Minibinder variants against 4a-hydroxytetrahydrobiopterin dehydratase

The target was 4a-hydroxytetrahydrobiopterin dehydratase, an enzyme that helps recycle pterin cofactors. Its site combined an exposed β-strand edge, neighbouring histidines, and a helix whose face ran from hydrophobic residues at one end to acidic ones at the other.

Target sequence: MDGLRDKKCVPCNLKELRPMTEDAAHTLMPQVSEWNLVKEDGIFKLKRTWKVKTFTKGLEFFKIVADLAESEGHHPDLHLVGWNNVTIEIWTHAVGGLTENDFILAAKIDKLNVNDLLRRKPSD

Starting minibinder, 77 residues: GLEVSEEAILRIVVLTKKGNREIILRMRFDNGIATLTFIDNGKTRIEEIPLKSAKAAERLYEIATMAIIDRKMKELQ

Co-folded model of the target and the binder:
């Protein structure tokens, strides 16, 4: 099983002229199972929501994600709604859909050391 | 343009006693021009900056994103 989180995002200007198919996207979803594959305004995106401890922790989360995105050269859409709901949407604007880069970035976001920023889930 | 087209959004919505306050930074890079659209509390500012590459535009977006985040964190202190 190839680890998406071990890959490096590749610039889209030469290699990815078309979005991946829905079937191809579903094939990659098990490696980013915490994310949802959604379609908004005809565009497939990866979407995940976290609850942070405070609004300031949400901003800190964004700084960490933005730094990762800069190092990868691929940037997500960042939403902080209400005081503690962080939503990240990942898609490739140049192709109007999903590319492998979107999945690579999602997998790397999942590896970020941000548990100290997040609200604990209720005990099961 | 033909080489690269990039777009990314930072969106912060705060619930206040008076309703929602929304801060948006949108970056679009197309045809050698980065367009930064900043919307804060209904007021819009647009900056158009000629840049030689998508990499320079991504770096500009990162700087703008960090500046907005840092400013908002200072407002909370």
């Amino acid at each position: 099983m190839d680890g998406l989180r071990d890959k490096k995002c590749v610039p889209c200007n030469l290699k990815e002229l078309r979005p991946m198919t829905e079937d191809a996207a579903h094939t990659l979803m098990p490696q980013v199972s915490e994310w949802n594959l959604v379609k908004e305004d005809g565009i497939f995106k990866l979407k995940r929501t976290w609850k942070v401890k405070t609004f300031t922790k949400g901003l800190e989360f964004f700084k960490i994600v933005a730094d990762l995105a800069e190092s990868e050269g691929h940037h997500p859409d960042l939403h902080l709604v209400g005081w503690n709901n962080v939503t990240i949407e990942i898609w490739t604007h140049a192709v109007g859909g999903l590319t492998e880069n979107d999945f690579i970035l999602a997998a790397k976001i999942d590896k970020l050391n941000v548990n100290d920023l997040l609200r604990r889930k209720p005990s099961d | 343009g033909l080489e690269v087209s990039e777009e990314a959004i930072l969106r912060i919505v705060v619930l206040t006693k008076k309703g929602n306050r929304e801060i948006i930074l949108r970056m679009r890079f197309d045809n050698g021009i980065a367009t930064l659209t900043f919307i804060d509390n209904g007021k819009t500012r647009i900056e158009e900056i000629p840049l030689k590459s998508a990499k320079a535009a991504e770096r500009l977006y990162e700087i703008a994103t960090m500046a907005i985040i840092d400013r908002k964190m200072k407002e909370l202190q």

All structures and binding changes described here came from computer prediction, with nothing measured at the bench.

In the starting model, the binder's first strand extended the target's sheet, with Ile9, Arg11 and Val13 making backbone hydrogen bonds along the target stretch from Asp77 to Gly82. Binder Leu10, Ile12 and Val14 faced a hydrophobic patch around target Phe55, Phe62 and Leu78, and the binder's helix lay against the target's helix. Each trial was built on the best design so far and compared with it.

1. Arg11Trp changed a first-strand residue that paired through its backbone with target Leu78 and Leu80 and rested against His79. As a result of the swap, much of the predicted affinity was lost, and the starting design was retained. The variant could not be placed reliably on the target, so there were no new contacts to interpret. The bulky indole may have been hard to accommodate in the middle of the strand pairing.

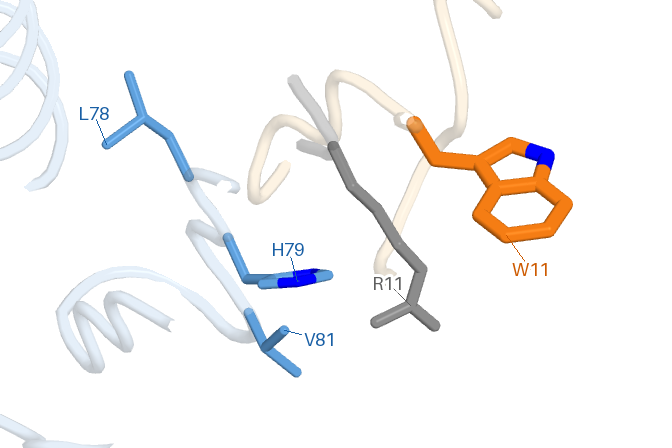
Arg11Trp laid onto the earlier design's pose near target Leu78, His79 and Val81, with the old side chain gray, the new one orange and target residues blue. Dashes in these pictures mark polar contacts in a single prediction; the description keeps to bonds found in a majority of the models.

2. Glu3Tyr and Leu15Gln came together, at a loop residue that grazed target Asn13 and a strand residue that lay against target Gly82. Predicted affinity was essentially unaltered, and neither swap was kept. Neither new side chain held a steady contact, and binder Ile12 lost touch with target Leu80, which suggested that the lost contacts had contributed little.

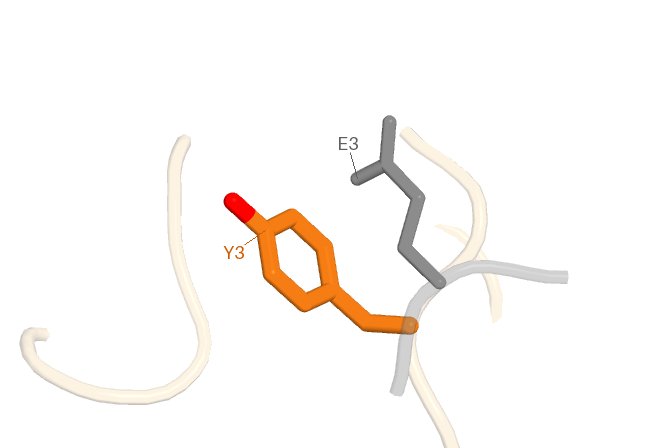
Glu3Tyr, with no target residue near enough to be drawn.

3. Glu62Tyr replaced a helix glutamate that sat against target Ala66 and Glu70, close to the like charge of Asp67. The swap greatly improved modelled binding, and this became the best design so far. The tyrosine lay across target Ala66, Asp67, Glu70 and His75 and formed a hydrogen bond to Asp67. It probably both relieved the repulsion and covered the surface with a ring whose hydroxyl suited the nearby carboxylate.

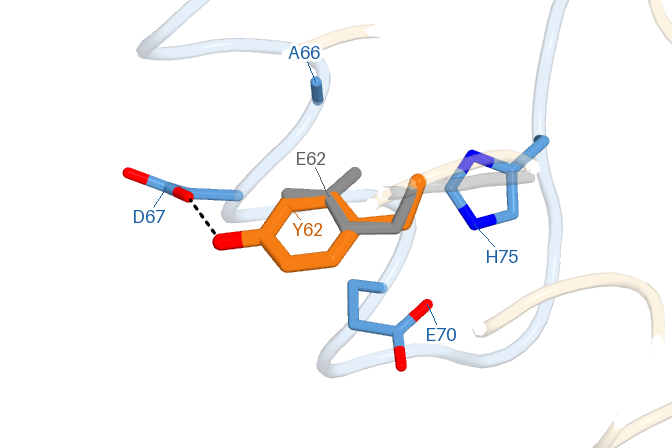
Glu62Tyr with target Ala66, Asp67, Glu70 and His75.

4. Arg59Glu, Tyr62Phe and Lys72Ala all fell in the binder's helix, where Arg59 formed a salt bridge with target Glu70, Tyr62 hydrogen-bonded to target Asp67, and Lys72 brushed target Leu59. There was reason to expect weaker binding, and the set was dropped. Binder Ala72 rested on target Leu59, but Phe62 lacked the hydrogen bond and the contact with target His75, while the new Glu59 faced a like charge. Either of those last two swaps could have accounted for the loss.

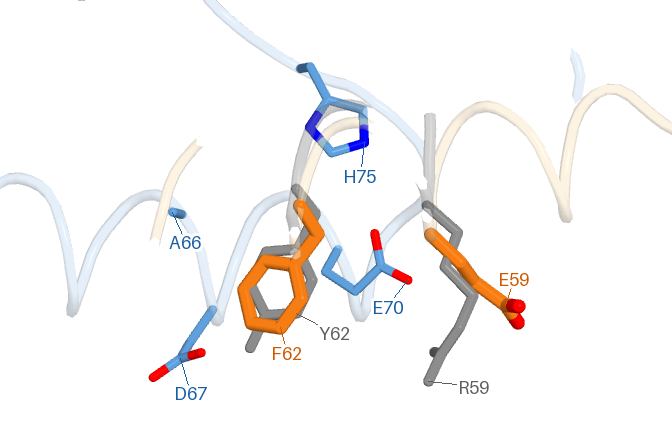
Tyr62Phe and Arg59Glu with target Ala66, Asp67, Glu70 and His75.

5. Val4Pro altered a residue in the binder's N-terminal loop that touched target Cys12 and Asn13. Predicted affinity was neither gained nor lost, so the best design so far stood. Proline touched the same residues, and either small nonpolar side chain apparently served.

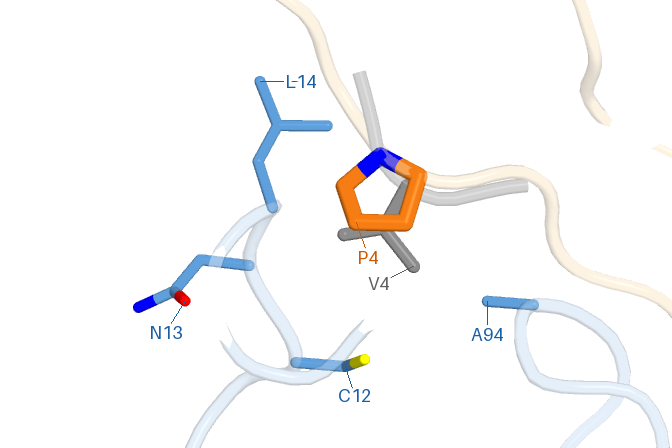
Val4Pro with target Cys12, Asn13, Leu14 and Ala94.

6. Asp70Trp replaced the helix aspartate that formed a salt bridge with target Lys63. Computed affinity was severely compromised, and the aspartate stayed. Tryptophan found no lasting partner, while binder Val4 lost target Cys12 and binder Tyr62 lost target His75. The charge pair may have helped seat the whole helix, a job that a large neutral ring could not take over.

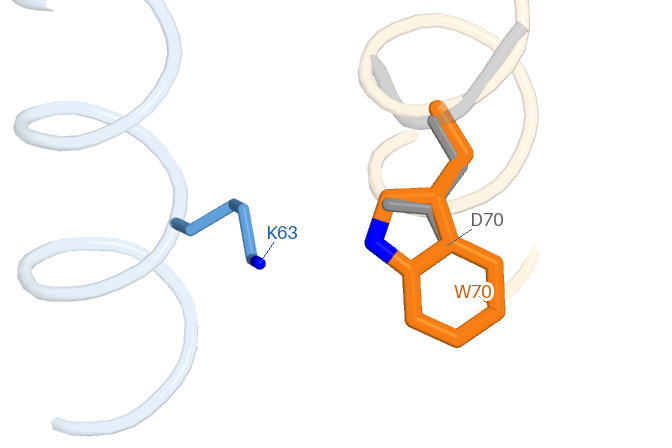
Asp70Trp with target Lys63.

7. Ala8His and Leu15Pro sat toward opposite ends of the first strand. Ala8 only skimmed target His75, Pro76 and Asp77, and Leu15 by now leaned on target Trp83. The pair improved predicted binding and was carried forward. His8 lay against target His75 and hydrogen-bonded to its backbone, while Pro15 met target Phe55 and Trp83. Binder Ile12 also reached target Leu59, though Tyr62 packed less closely against target Asp67. The added hydrogen bond, the fuller hydrophobic packing, or both could have produced the gain.

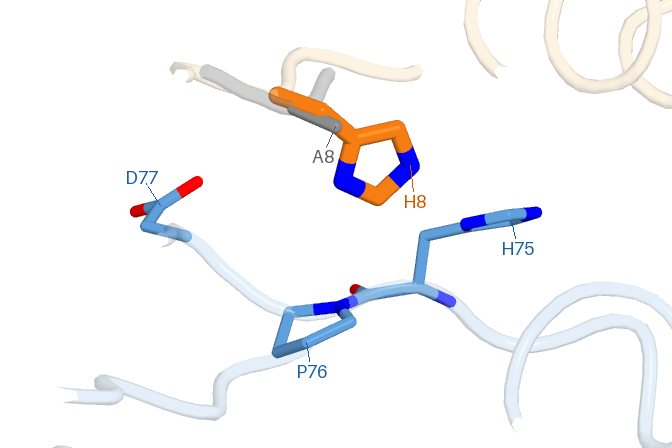
Ala8His with target His75, Pro76 and Asp77.

8. Glu6Val and Ile69Met changed a strand residue in faint contact with target Cys12, His93 and Ala94, and a helix residue nestled among target Leu59, Phe62 and Lys63. Binding was expected to be weaker, and both swaps were discarded. Val6 still grazed target His93 and Met69 kept the isoleucine's neighbours, so the contacts offered no clear explanation. A flexible methionine may have fitted less snugly than a branched isoleucine.

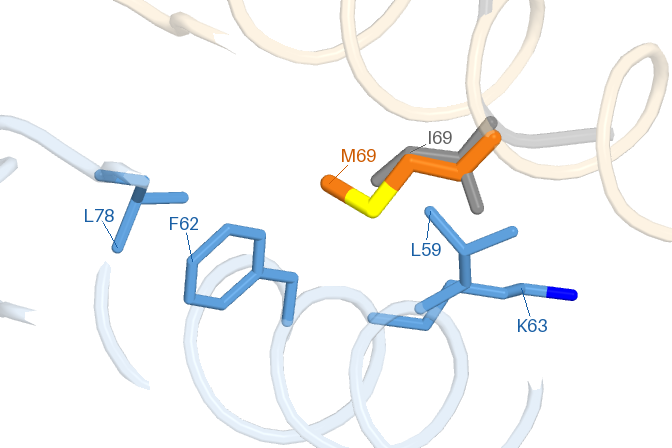
Ile69Met with target Leu59, Phe62, Lys63 and Leu78.

9. Pro15Phe and Tyr61Thr replaced the proline lying against target Phe55 and Trp83 and a helix tyrosine lightly touching target His75 and Pro76. Predicted affinity fell sharply, and neither was kept. Phe15 met target Gly82 in place of the aromatic rings, Thr61 had no stable contact, and binder Ile12 lost target Leu59. Looser packing over the hydrophobic patch was a plausible cause, although the missing tyrosine ring may also have mattered.

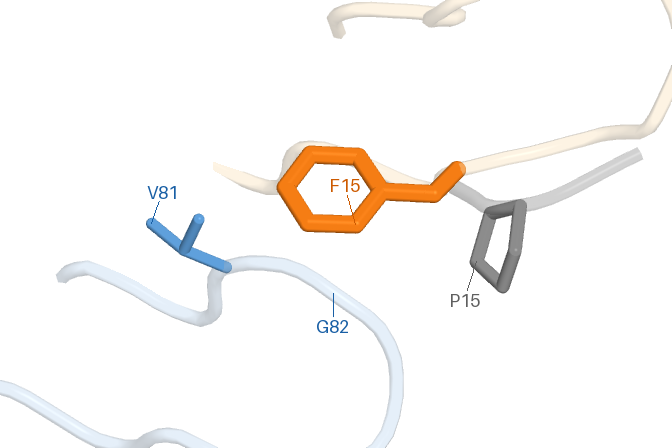
Pro15Phe with target Val81 and Gly82, the old binder laid onto the new pose.

10. Leu2Phe enlarged a loop residue that only just reached target Leu14. Modelled affinity was effectively unchanged, and leucine remained. The ring made fuller contact with target Leu14, but extra packing so near the binder's terminus seemed to count for little.

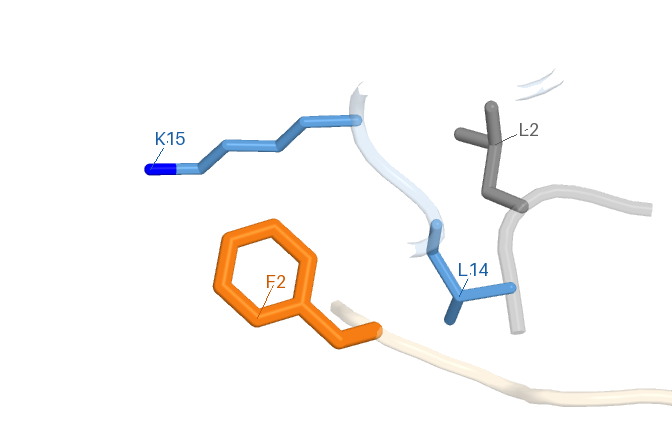
Leu2Phe with target Leu14 and Lys15, the old binder laid onto the new pose.

11. His8Tyr and Arg11Leu exchanged the histidine bonded to the backbone of target His75 and the strand-pairing arginine beside target His79. Together they impaired predicted binding and were set aside. Leu11 preserved the pairing and touched target His79 and Val81, while Tyr8 touched target His75 and His93 without the hydrogen bond. Binder Glu7 gained a backbone hydrogen bond to target His93, but binder Arg28 lost its bond to that histidine and binder Glu58 left target His75. The added packing perhaps failed to repay the lost polar contacts, though neither swap was tested alone.

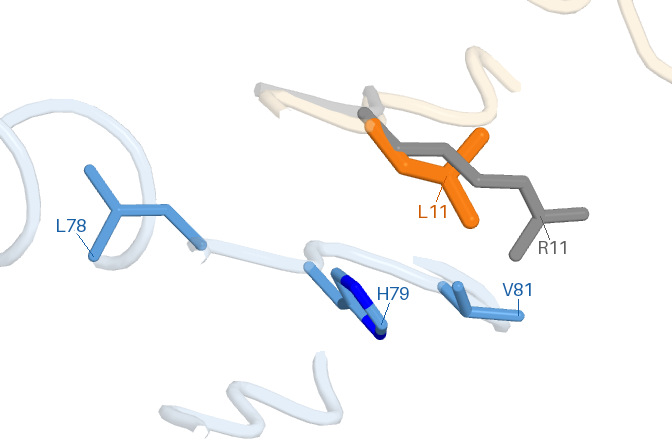
Arg11Leu with target Leu78, His79 and Val81.

12. Val4Pro, Glu7Phe and Glu58Arg changed loop, strand and helix residues that touched target Leu14, His93 and His75, respectively. There was reason to expect stronger binding, and all three entered the best design so far. Each kept its old partner, with Pro4 adding target Cys12, Phe7 adding target Trp91, and Arg58 hydrogen-bonding to the backbone of target Gly73. Binder Tyr62 also settled back against target Asp67. Since Val4Pro alone had been neutral, the likelier contributors were the aromatic packing and the arginine, which can donate to a backbone carbonyl as glutamate cannot.

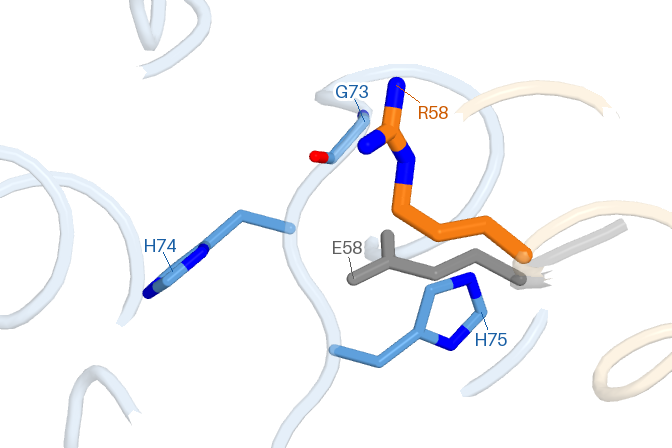
Glu58Arg with target Gly73, His74 and His75.

13. Asp70Glu lengthened the helix acid paired with target Lys63. No appreciable affinity was gained or lost in the prediction, so aspartate was retained. Glutamate preserved the salt bridge and also lay along the lysine. Set beside the tryptophan result, this suggested that charge mattered more here than exact length.

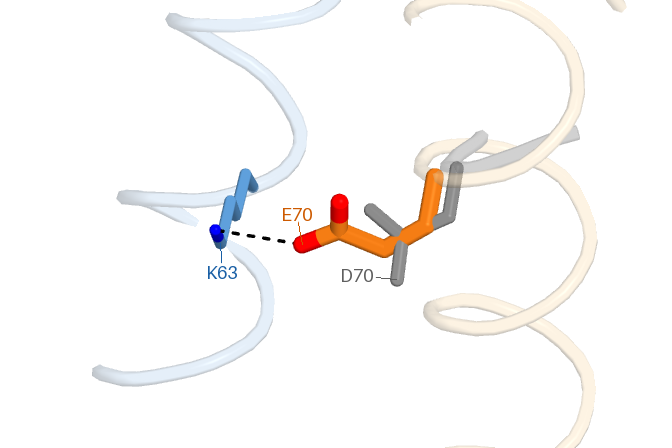
Asp70Glu with target Lys63.

14. Glu6Pro, Arg28Asn and Tyr62Ala were made together. Glu6 grazed target His93, Arg28 on the second strand hydrogen-bonded to it, and Tyr62 covered target Ala66, Asp67, Glu70 and His75. Predicted affinity was badly compromised, and the variant was dropped. None of the new residues held onto the target, and binder Pro4, Phe7 and Ile12 also shed contacts, although His8 gained target His93. Given trial 3, losing the tyrosine was the leading suspect, but the lost arginine bond or a proline in the strand could have contributed.

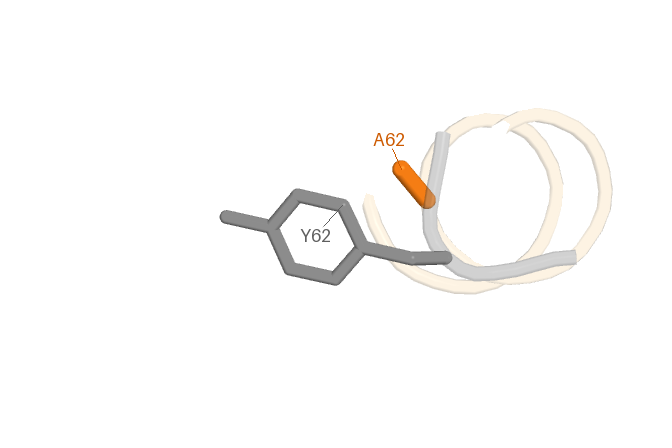
Tyr62Ala, the old binder laid onto the new pose, with no target residue near enough to be drawn.

15. Leu2Thr put a small polar residue where the loop leucine brushed target Leu14. It did not move computed binding and was not kept. Threonine made the same glancing contact, so this position appeared as indifferent to a smaller side chain as to a larger one.

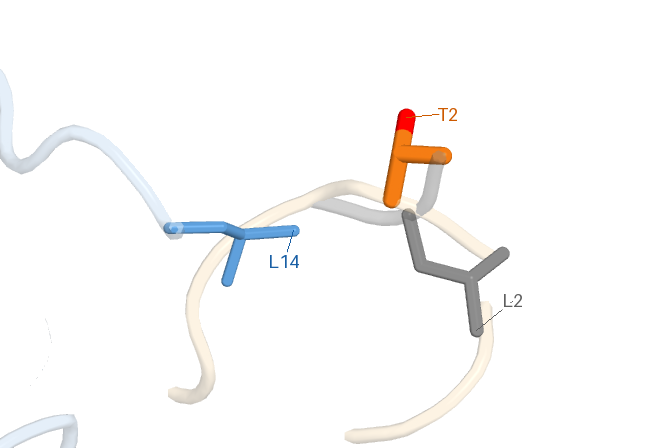
Leu2Thr with target Leu14.

16. Leu2Thr was then combined with Leu10Arg and Ile69Leu. Leu2 skimmed target Leu14, Leu10 on the strand sat against target Phe62 and Leu78, and Ile69 on the helix met target Leu59, Phe62 and Lys63. Binding was expected to be far weaker, and the swaps were discarded. No dependable bound arrangement emerged. With Leu2Thr neutral alone, the likeliest cause was the charge that Leu10Arg drove into the hydrophobic patch, though a cost from Ile69Leu could not be excluded.

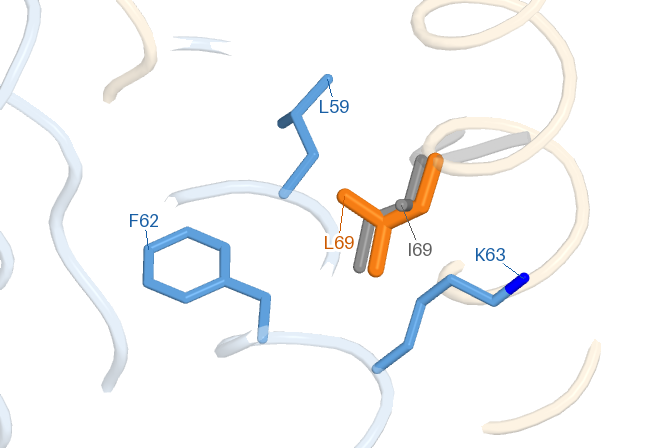
Ile69Leu with target Leu59, Phe62 and Lys63.

17. Ile9Met changed a strand residue that rested on target Asp77 and used its backbone to hydrogen-bond with Asp77 and Leu78. Predicted affinity neither rose nor fell appreciably, and isoleucine stayed. Methionine kept those contacts and also reached target His79, consistent with a position that worked mainly through its backbone.

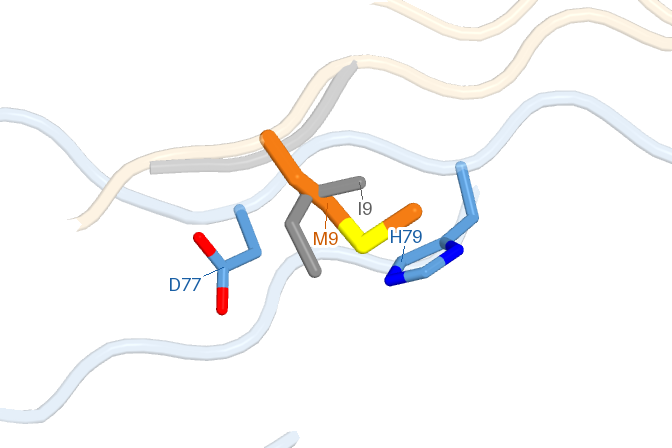
Ile9Met with target Asp77 and His79.

The best design overall came from trial 12. It carried Val4Pro, Glu7Phe, Ala8His, Leu15Pro, Glu58Arg and Glu62Tyr, and was predicted to bind far better than the start, with a confidently modelled interface.

Final sequence: GLEPSEFHILRIVVPTKKGNREIILRMRFDNGIATLTFIDNGKTRIEEIPLKSAKAARRLYYIATMAIIDRKMKELQ

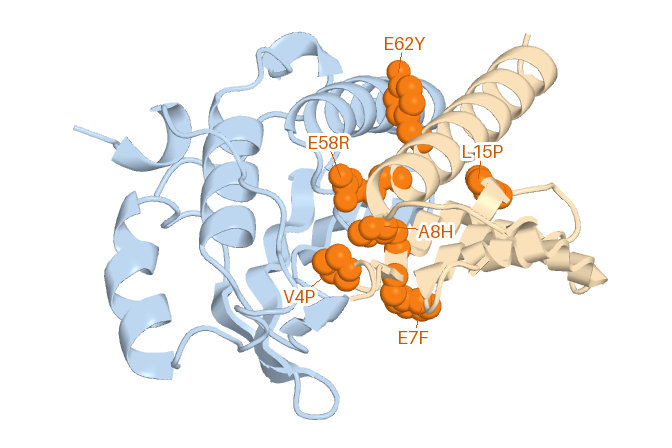
The final complex, with the target pale blue, the binder pale orange and side chains that differ from the start as orange spheres.

Taken together, the predictions favored a binder that paired its backbone at positions 9, 11 and 13 with the target's strand edge, and covered target Phe55, Leu59 and Phe62 with nonpolar side chains such as Leu10, Ile12 and Ile69. On the binder's helix, the clearest preferences were tyrosine at 62, facing target Asp67 and Glu70, and an acid of either length at 70, facing target Lys63. Combined swaps gave less direct support to binder arginines at 58 and 59, an aromatic ring at 7, a hydrogen-bonding histidine at 8 and proline at 15. Binder positions 2, 4 and 9 tolerated what was tried without benefiting on their own. The predictions argued against tryptophan at binder position 11 or 70, against acids facing the acidic end of the target's helix, and probably against a charge at binder position 10 or a very small side chain at 62.